Engineer: The target is the aminoacyl-tRNA synthetase class I anticodon-binding domain-containing protein from an Acidobacteriota bacterium, possibly just one domain of it.

Target sequence: MFEKTVDLIRQRFFTLKDFSGQGRAYFSDDFDYDETAVKKNLHKEPRLREFLPALADRLEAVEPWTAEASEAALRAYAEEANVKAGLLINAARTMLTGQYVGPSMFEVFEVMGRDRSVNRLRSGVPWADTA

Starting minibinder: HSSFSIEEFFEFLELMKEAVDSGDKKELEKLYNFIRAFALLFMFLAAKKKAKKKKKKGKDDDDDDDDQYGYDPEEKEFIKKLKAFLKKLKKLIQ

Folding the sequences together gives this model.
């Protein structure tokens, strides 16, 4: 079991050349935000400064913590706030990863874990320049 | 040398073997966290490749389906195996 998994990871390592840079958010809470992502997905909608903590509050109550349950919670909040879910999805991607492209955010929520996801949604760092 | 990623990967492989052999829950948790990060990184790189293809097709910016799954069959199988391994590790940790 374990040796087979190590071999599978080893085989894929050569397609994953760099654990630093854009992938740092997956290994550390200290990572850079892409300037374009922040502009397009965060600063263009100032209400996100209030929406994202409110979304974090709803996600904190989700049980079980699964991709499906986090999706339902996000979409329910989008309806409550009268905004497109894509606004929240793209904002969350930037908050959690610093990037404007990536996998399904609901899979990221699930694998990254509730606490880290919620804490990143509440970060003030991407908003510091908008004082 | 692009040294950081390759050398750290080999050091991680030694940590993985030691954690399993010892049964140390602290070391198993380090392994769990690394495999989780590795899975997320792999998913990110796969999605980035698919996003490049979408831009070539001229996708509309108003689309709410930014979470579209786009992995090829080999990527799907690898992600599935990584998720299964994380589940097994979590049971060993508690």
């Amino acid at each position: 079991m374990f040796e087979k998994t190590v071999d599978l990871i080893r085989q894929r390592f050569f397609t994953l050349k760099d654990f630093s840079g854009q992938g740092r958010a997956y290994f550390s809470d200290d990572f850079d935000y892409d300037e374009t992502a922040v502009k397009k997905n965060l600063h263009k909608e100032p209400r996100l400064r209030e929406f994202l903590p409110a979304l974090a509050d709803r996600l904190e109550a989700v049980e079980p913590w699964t991709a499906e349950a986090s999706e339902a919670a996000l979409r329910a909040y989008a309806e409550e706030a009268n905004v497109k879910a894509g606004l929240l999805i793209n904002a969350a991607r930037t908050m959690l990863t610093g990037q404007y492209v990536g996998p399904s955010m609901f899979e990221v929520f699930e694998v990254m874990g509730r606490d880290r996801s919620v804490n990143r949604l509440r970060s003030g760092v991407p908003w510091a320049d908008t004082a | 040398h692009s040294s950081f990623s390759i050398e750290e990967f080999f050091e991680f492989l030694e940590l993985m073997k030691e954690a399993v052999d010892s049964g140390d829950k602290k070391e198993l948790e380090k392994l769990y966290n690394f495999i989780r990060a590795f899975a997320l990184l792999f998913m990110f790189l796969a999605a980035k490749k698919k996003a490049k293809k979408k831009k070539k097709k001229g996708k509309d910016d108003d689309d709410d389906d930014d979470d579209q799954y786009g992995y090829d069959p080999e990527e799907k199988e690898f992600i599935k195996k990584l998720k299964a391994f994380l589940k097994k590790l979590k049971k060993l940790i508690q």

Analyst: All structures and binding effects here come from computation, not measurement.

Engineer: The first candidate is L40R, in the binder's second helix. What does it replace?

Analyst: Leu40 rests against the target's Tyr26, Val108, Val111 and Met112. The candidate scores below the starting design and has no reliable placement on the target. A charged side chain probably suits this hydrophobic patch poorly.

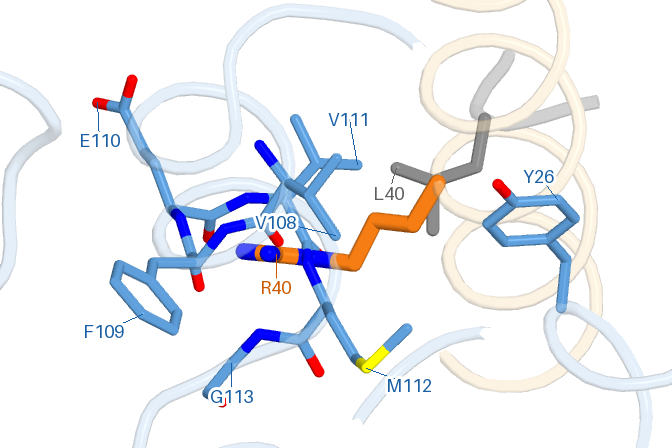
L40R overlaid on the earlier pose near target Tyr26, Val108, Val111 and Met112, with the old side chain gray, the new one orange and target residues blue. Only one of the repeated predictions is pictured each time, with dashes for its possible hydrogen bonds; the discussion ignores those that don't recur across predictions.

Engineer: What about F44Q, one turn along that helix?

Analyst: Phe44 lies against target Gln22, Tyr26 and Gln99. Predicted binding is far stronger with glutamine, so this becomes the working design. Gln44 still packs against target Tyr26, but also hydrogen-bonds to it and to the backbone of Val101. The amide likely satisfies polar groups that a phenyl ring could only cover.

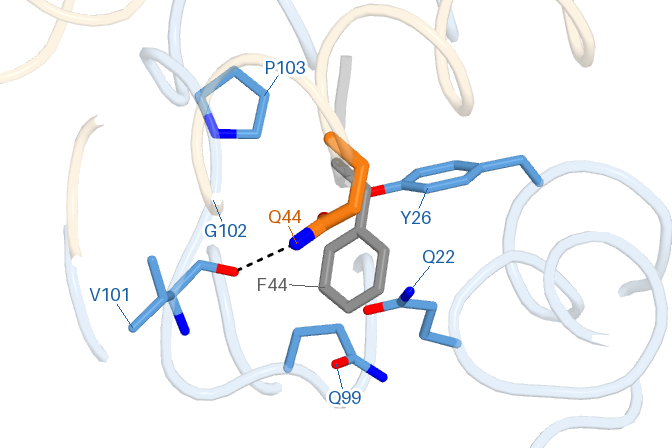
F44Q beside target Gln22, Tyr26, Gln99 and Val101.

Engineer: And K48S, a turn further on?

Analyst: Lys48 hydrogen-bonds to target Gln22 and Gln99. The candidate scores about level with the working design and is not kept. Serine only grazes target Gln22 and Val101, which suggests the lysine's bonds bring little net benefit.

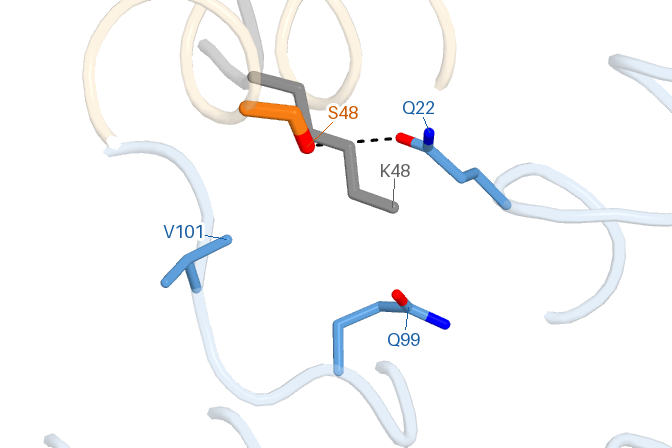
K48S near target Gln22, Gln99 and Val101.

Engineer: How does D63P+K83R do?

Analyst: Asp63, in the binder's long loop, has no lasting target contact. Lys83, in the third helix, forms a salt bridge with target Glu110 and touches Val111. The pair is inferior by the score and is dropped. Arg83 keeps both contacts and Pro63 adds none, but binder Tyr71 loses its hydrogen bond to target Glu107, and Phe78 leaves target Phe13. Those losses may matter, though neither substitution can be singled out.

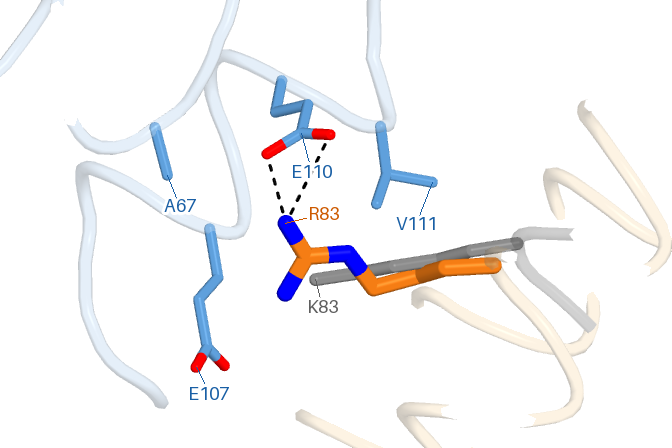
K83R near target Glu107, Glu110 and Val111.

Engineer: What happens with D67Q+Q68S, both in that loop?

Analyst: Neither original residue engages the target steadily. This candidate scores above the working design and replaces it. The pose shifts: Gln67 packs against target Val101 and uses its backbone to hydrogen-bond with Asn90 and Gly102, while Ser68 bonds to target Arg93. Nearby, binder Asp63 gains a salt bridge to target Lys44. The loop seems to settle onto the surface, but the credit belongs to the pair.

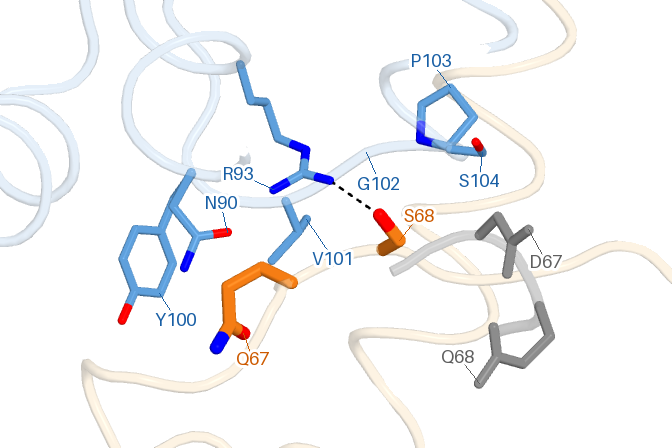
D67Q+Q68S, with the old binder overlaid on the new pose, near target Asn90, Arg93, Val101 and Gly102.

Engineer: Next is E8R+L40E.

Analyst: Glu8, in the first helix, makes no persistent contact, while Leu40 still occupies its hydrophobic patch. Predicted binding is far weaker, and the working design stands. The pose moves, Glu40 loses target Val108, and binder Arg36 loses its bond to the backbone of target Met112. Arg8 finds no partner. Burying a charge at position 40 is the likely problem, in line with L40R, although this pair does not isolate it.

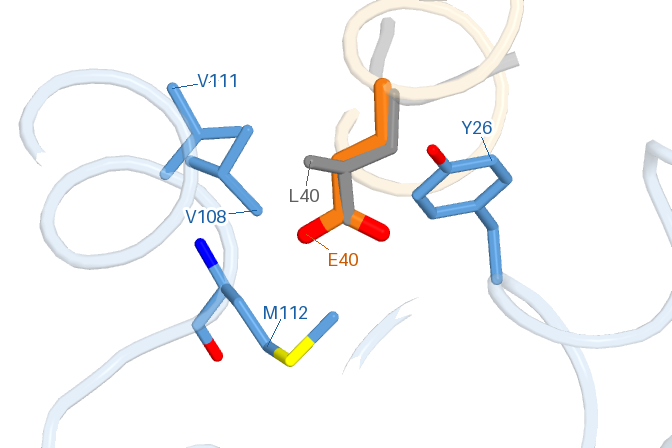
L40E among target Tyr26, Val108, Val111 and Met112.

Engineer: What about F34M+L86E?

Analyst: Phe34, in the second helix, leans on target Phe27, and Leu86, in the third, just brushes target Val111. The candidate scores below the working design and is set aside. Both new residues keep those contacts, so they offer no clear explanation. Elsewhere, binder Arg36 stops packing against target Met112 and Leu41 leaves target Asp18, perhaps reflecting a slightly different seating of the helix.

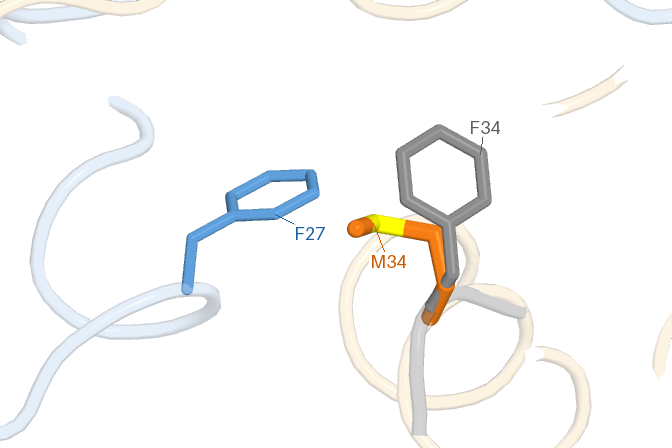
F34M beside target Phe27.

Engineer: And A37G, in the second helix?

Analyst: Ala37 nestles against target Tyr26 and Phe27. Predicted binding is essentially unchanged, so alanine stays. Glycine hardly reaches either ring, suggesting that the methyl group contributes little.

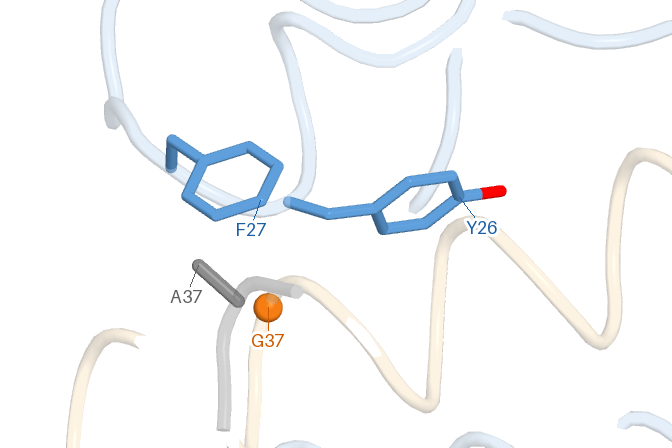
A37G next to target Tyr26 and Phe27.

Engineer: Does L82F make a difference?

Analyst: Leu82, in the third helix, has no regular contact with the target. The two designs are comparable by the score, and leucine remains. The larger ring finds no steady partner either.

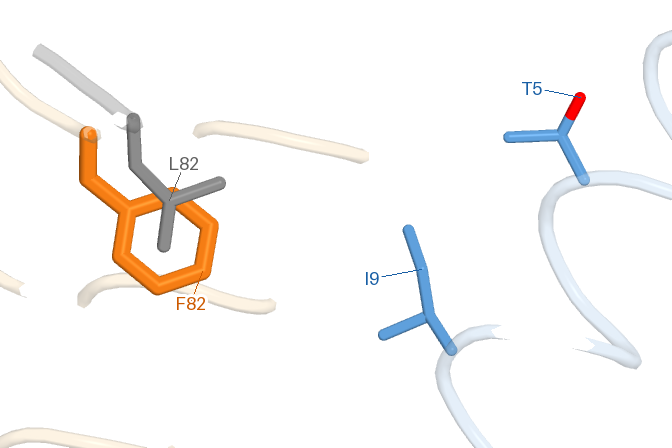
L82F with target Thr5 and Ile9.

Engineer: What does K48N do?

Analyst: In the current pose, Lys48 only packs against target Gln22. The candidate is superior by the score and becomes the working design. Asn48 hydrogen-bonds to that glutamine. Elsewhere, binder Phe42 meets target Phe13, Asp63 bonds through its backbone to target Asn90, and Asp64 touches target Lys84. Asparagine may reach further than serine while being less floppy than lysine, although serine was tried before the loop changed.

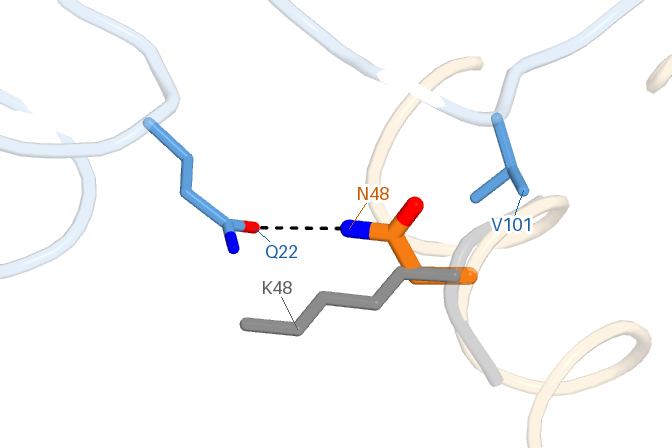
K48N near target Gln22 and Val101.

Engineer: Now S68H+Y69Q, in the loop.

Analyst: Ser68 hydrogen-bonds to target Arg93, and Tyr69 covers target Val101 while pairing backbones with Gly102. Predicted binding is weaker, so both originals stay. His68 lies against target Pro103 and Ser104 without the arginine bond. Gln69 keeps the backbone pairing but loses the Val101 packing, as does binder Gln67. Binder Asp63 also lets go of target Lys44 and Asn90. The loop probably grips less well, through either substitution or both.

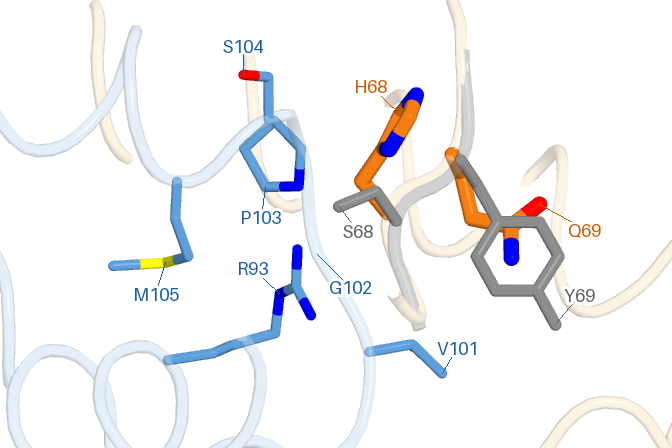
S68H+Y69Q near target Arg93, Val101, Gly102, Pro103 and Ser104.

Engineer: How about R36Q+K56A?

Analyst: Arg36, in the second helix, packs against target Val111 and Met112 and bonds to the latter's backbone, but sits near the similarly charged target Arg116. Lys56, in the loop, holds no steady contact. The pair scores about the same as the working design and is not adopted. Gln36 keeps the packing and bonds to both backbones and to target Arg116, while Ala56 stays unengaged. The tidier chemistry brings no evident gain in this pairing.

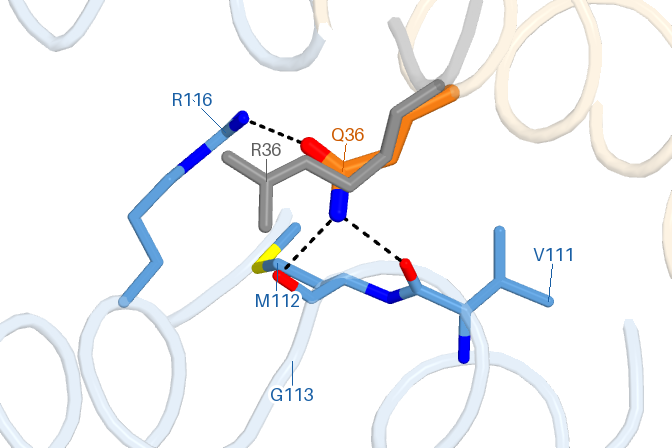
R36Q beside target Val111, Met112 and Arg116.

Engineer: What of D65E, in the loop?

Analyst: Asp65 hydrogen-bonds to target Asn90 through its own backbone. Predicted binding hardly moves, and aspartate is retained. Glu65 makes the same bond, which presumably does not depend on side-chain length.

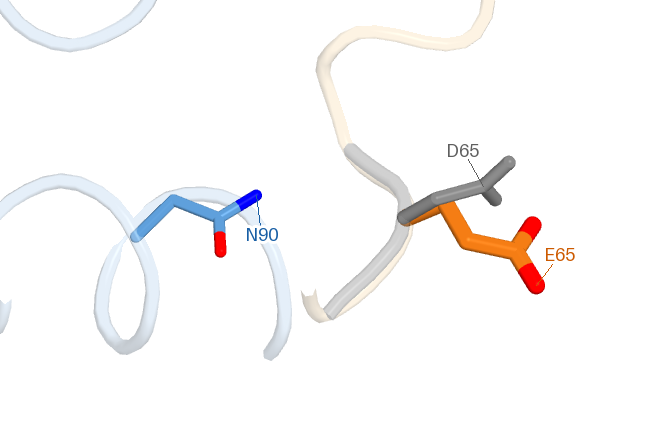
D65E beside target Asn90.

Engineer: And A37G again, now with Asn48 in place?

Analyst: Ala37 still touches target Tyr26 and Phe27. The candidate scores level with the working design, which carries on unchanged. Glycine again only skims the rings, so that packing appears dispensable here too.

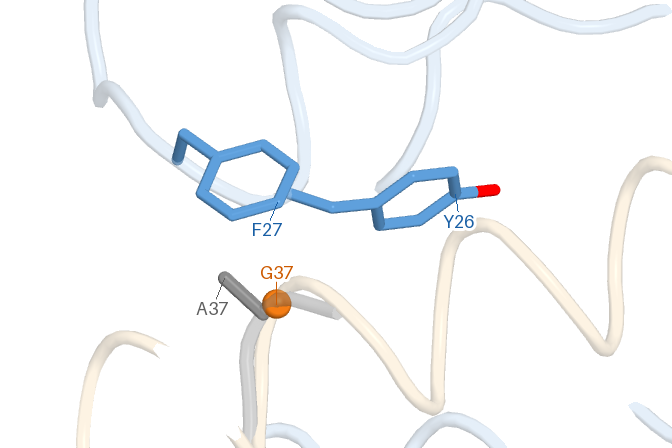
A37G with the rings of target Tyr26 and Phe27.

Engineer: What comes of E27Q?

Analyst: The binder's Glu27, in the second helix, has no stable target partner. The score shows no real difference, so glutamate stays. Gln27 has no partner either, and the charge here seems unimportant.

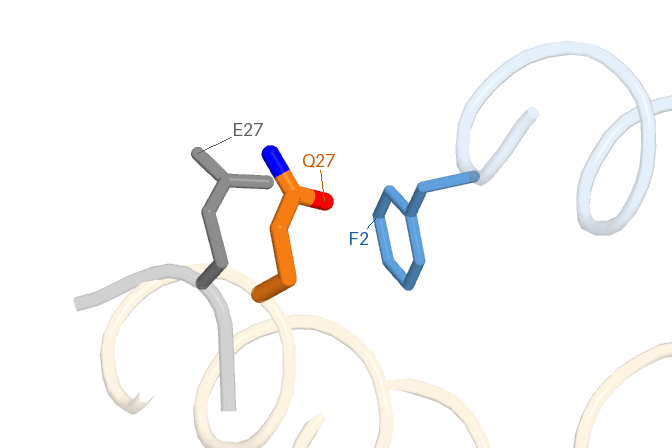
E27Q with target Phe2.

Engineer: And D65G?

Analyst: This removes the side chain of Asp65, whose backbone bonds to target Asn90. Predicted binding is much the same, and the substitution is not taken up. Gly65 keeps the bond, as glutamate did, supporting a mainly backbone role. Binder Asp63 loses its links to target Lys44 and Asn90 at no apparent cost.

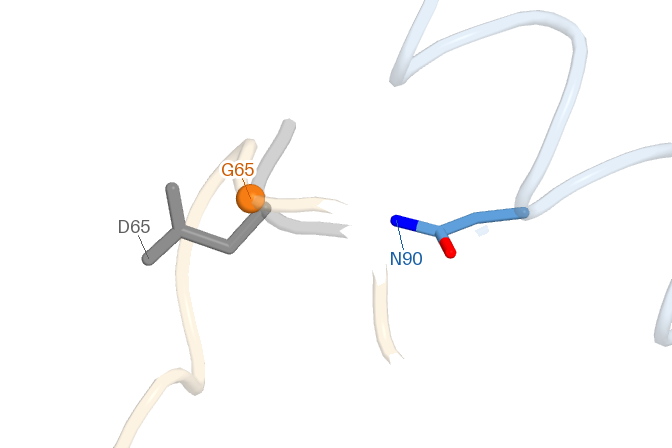
D65G beside target Asn90.

Engineer: How does F9M+A37G fare?

Analyst: The binder's Phe9, in the first helix, packs against target Ile9, and Ala37 against target Tyr26 and Phe27. The candidate scores on a par with the working design and is not kept. Met9 only brushes target Phe13, and Gly37 makes faint contact with its two rings. Binder Phe4 and Phe12 pick up target Phe13 and Ile9 respectively, which may compensate.

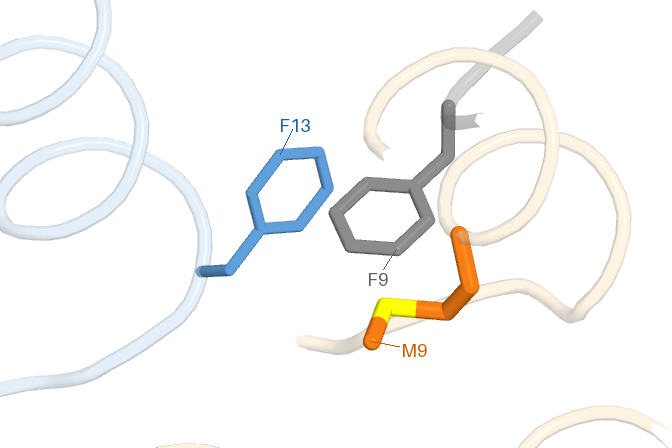
F9M near target Phe13, with the old binder overlaid on the new pose.

Engineer: Which design is best overall?

Analyst: The one carrying F44Q+K48N+D67Q+Q68S. It scores far above the start, and its interface is predicted with confidence.

Final sequence: HSSFSIEEFFEFLELMKEAVDSGDKKELEKLYNFIRAFALLFMQLAANKKAKKKKKKGKDDDDDDDQSYGYDPEEKEFIKKLKAFLKKLKKLIQ

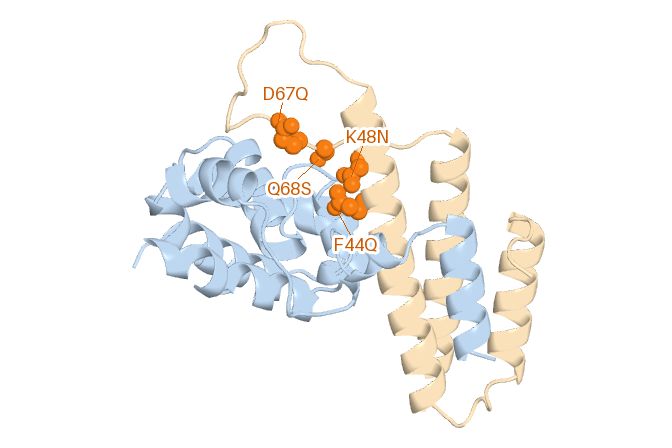
The final complex, with the target pale blue, the binder pale orange and side chains that differ from the start as orange spheres.

Engineer: So what does this target want from a binder?

Analyst: The predictions favor a second helix that is hydrophobic in one stretch and polar in the next. Leu40 fills the patch formed by target Tyr26, Val108, Val111 and Met112, with binder Phe38, Leu41 and Met43 packing nearby, though those were never varied. Further along, neutral amides are preferred: Gln44 for target Tyr26 and the Val101 backbone, which gives the largest gain, and Asn48 for target Gln22.

In the loop, they favor Gln67 with a small, hydrogen-bonding Ser68, and an aromatic Tyr69, together engaging target Asn90, Arg93, Val101 and Gly102. Binder positions 27, 37, 65 and 82 tolerate the substitutions tried. The predictions argue against either charge at position 40, and against S68H+Y69Q, D63P+K83R and F34M+L86E as pairs.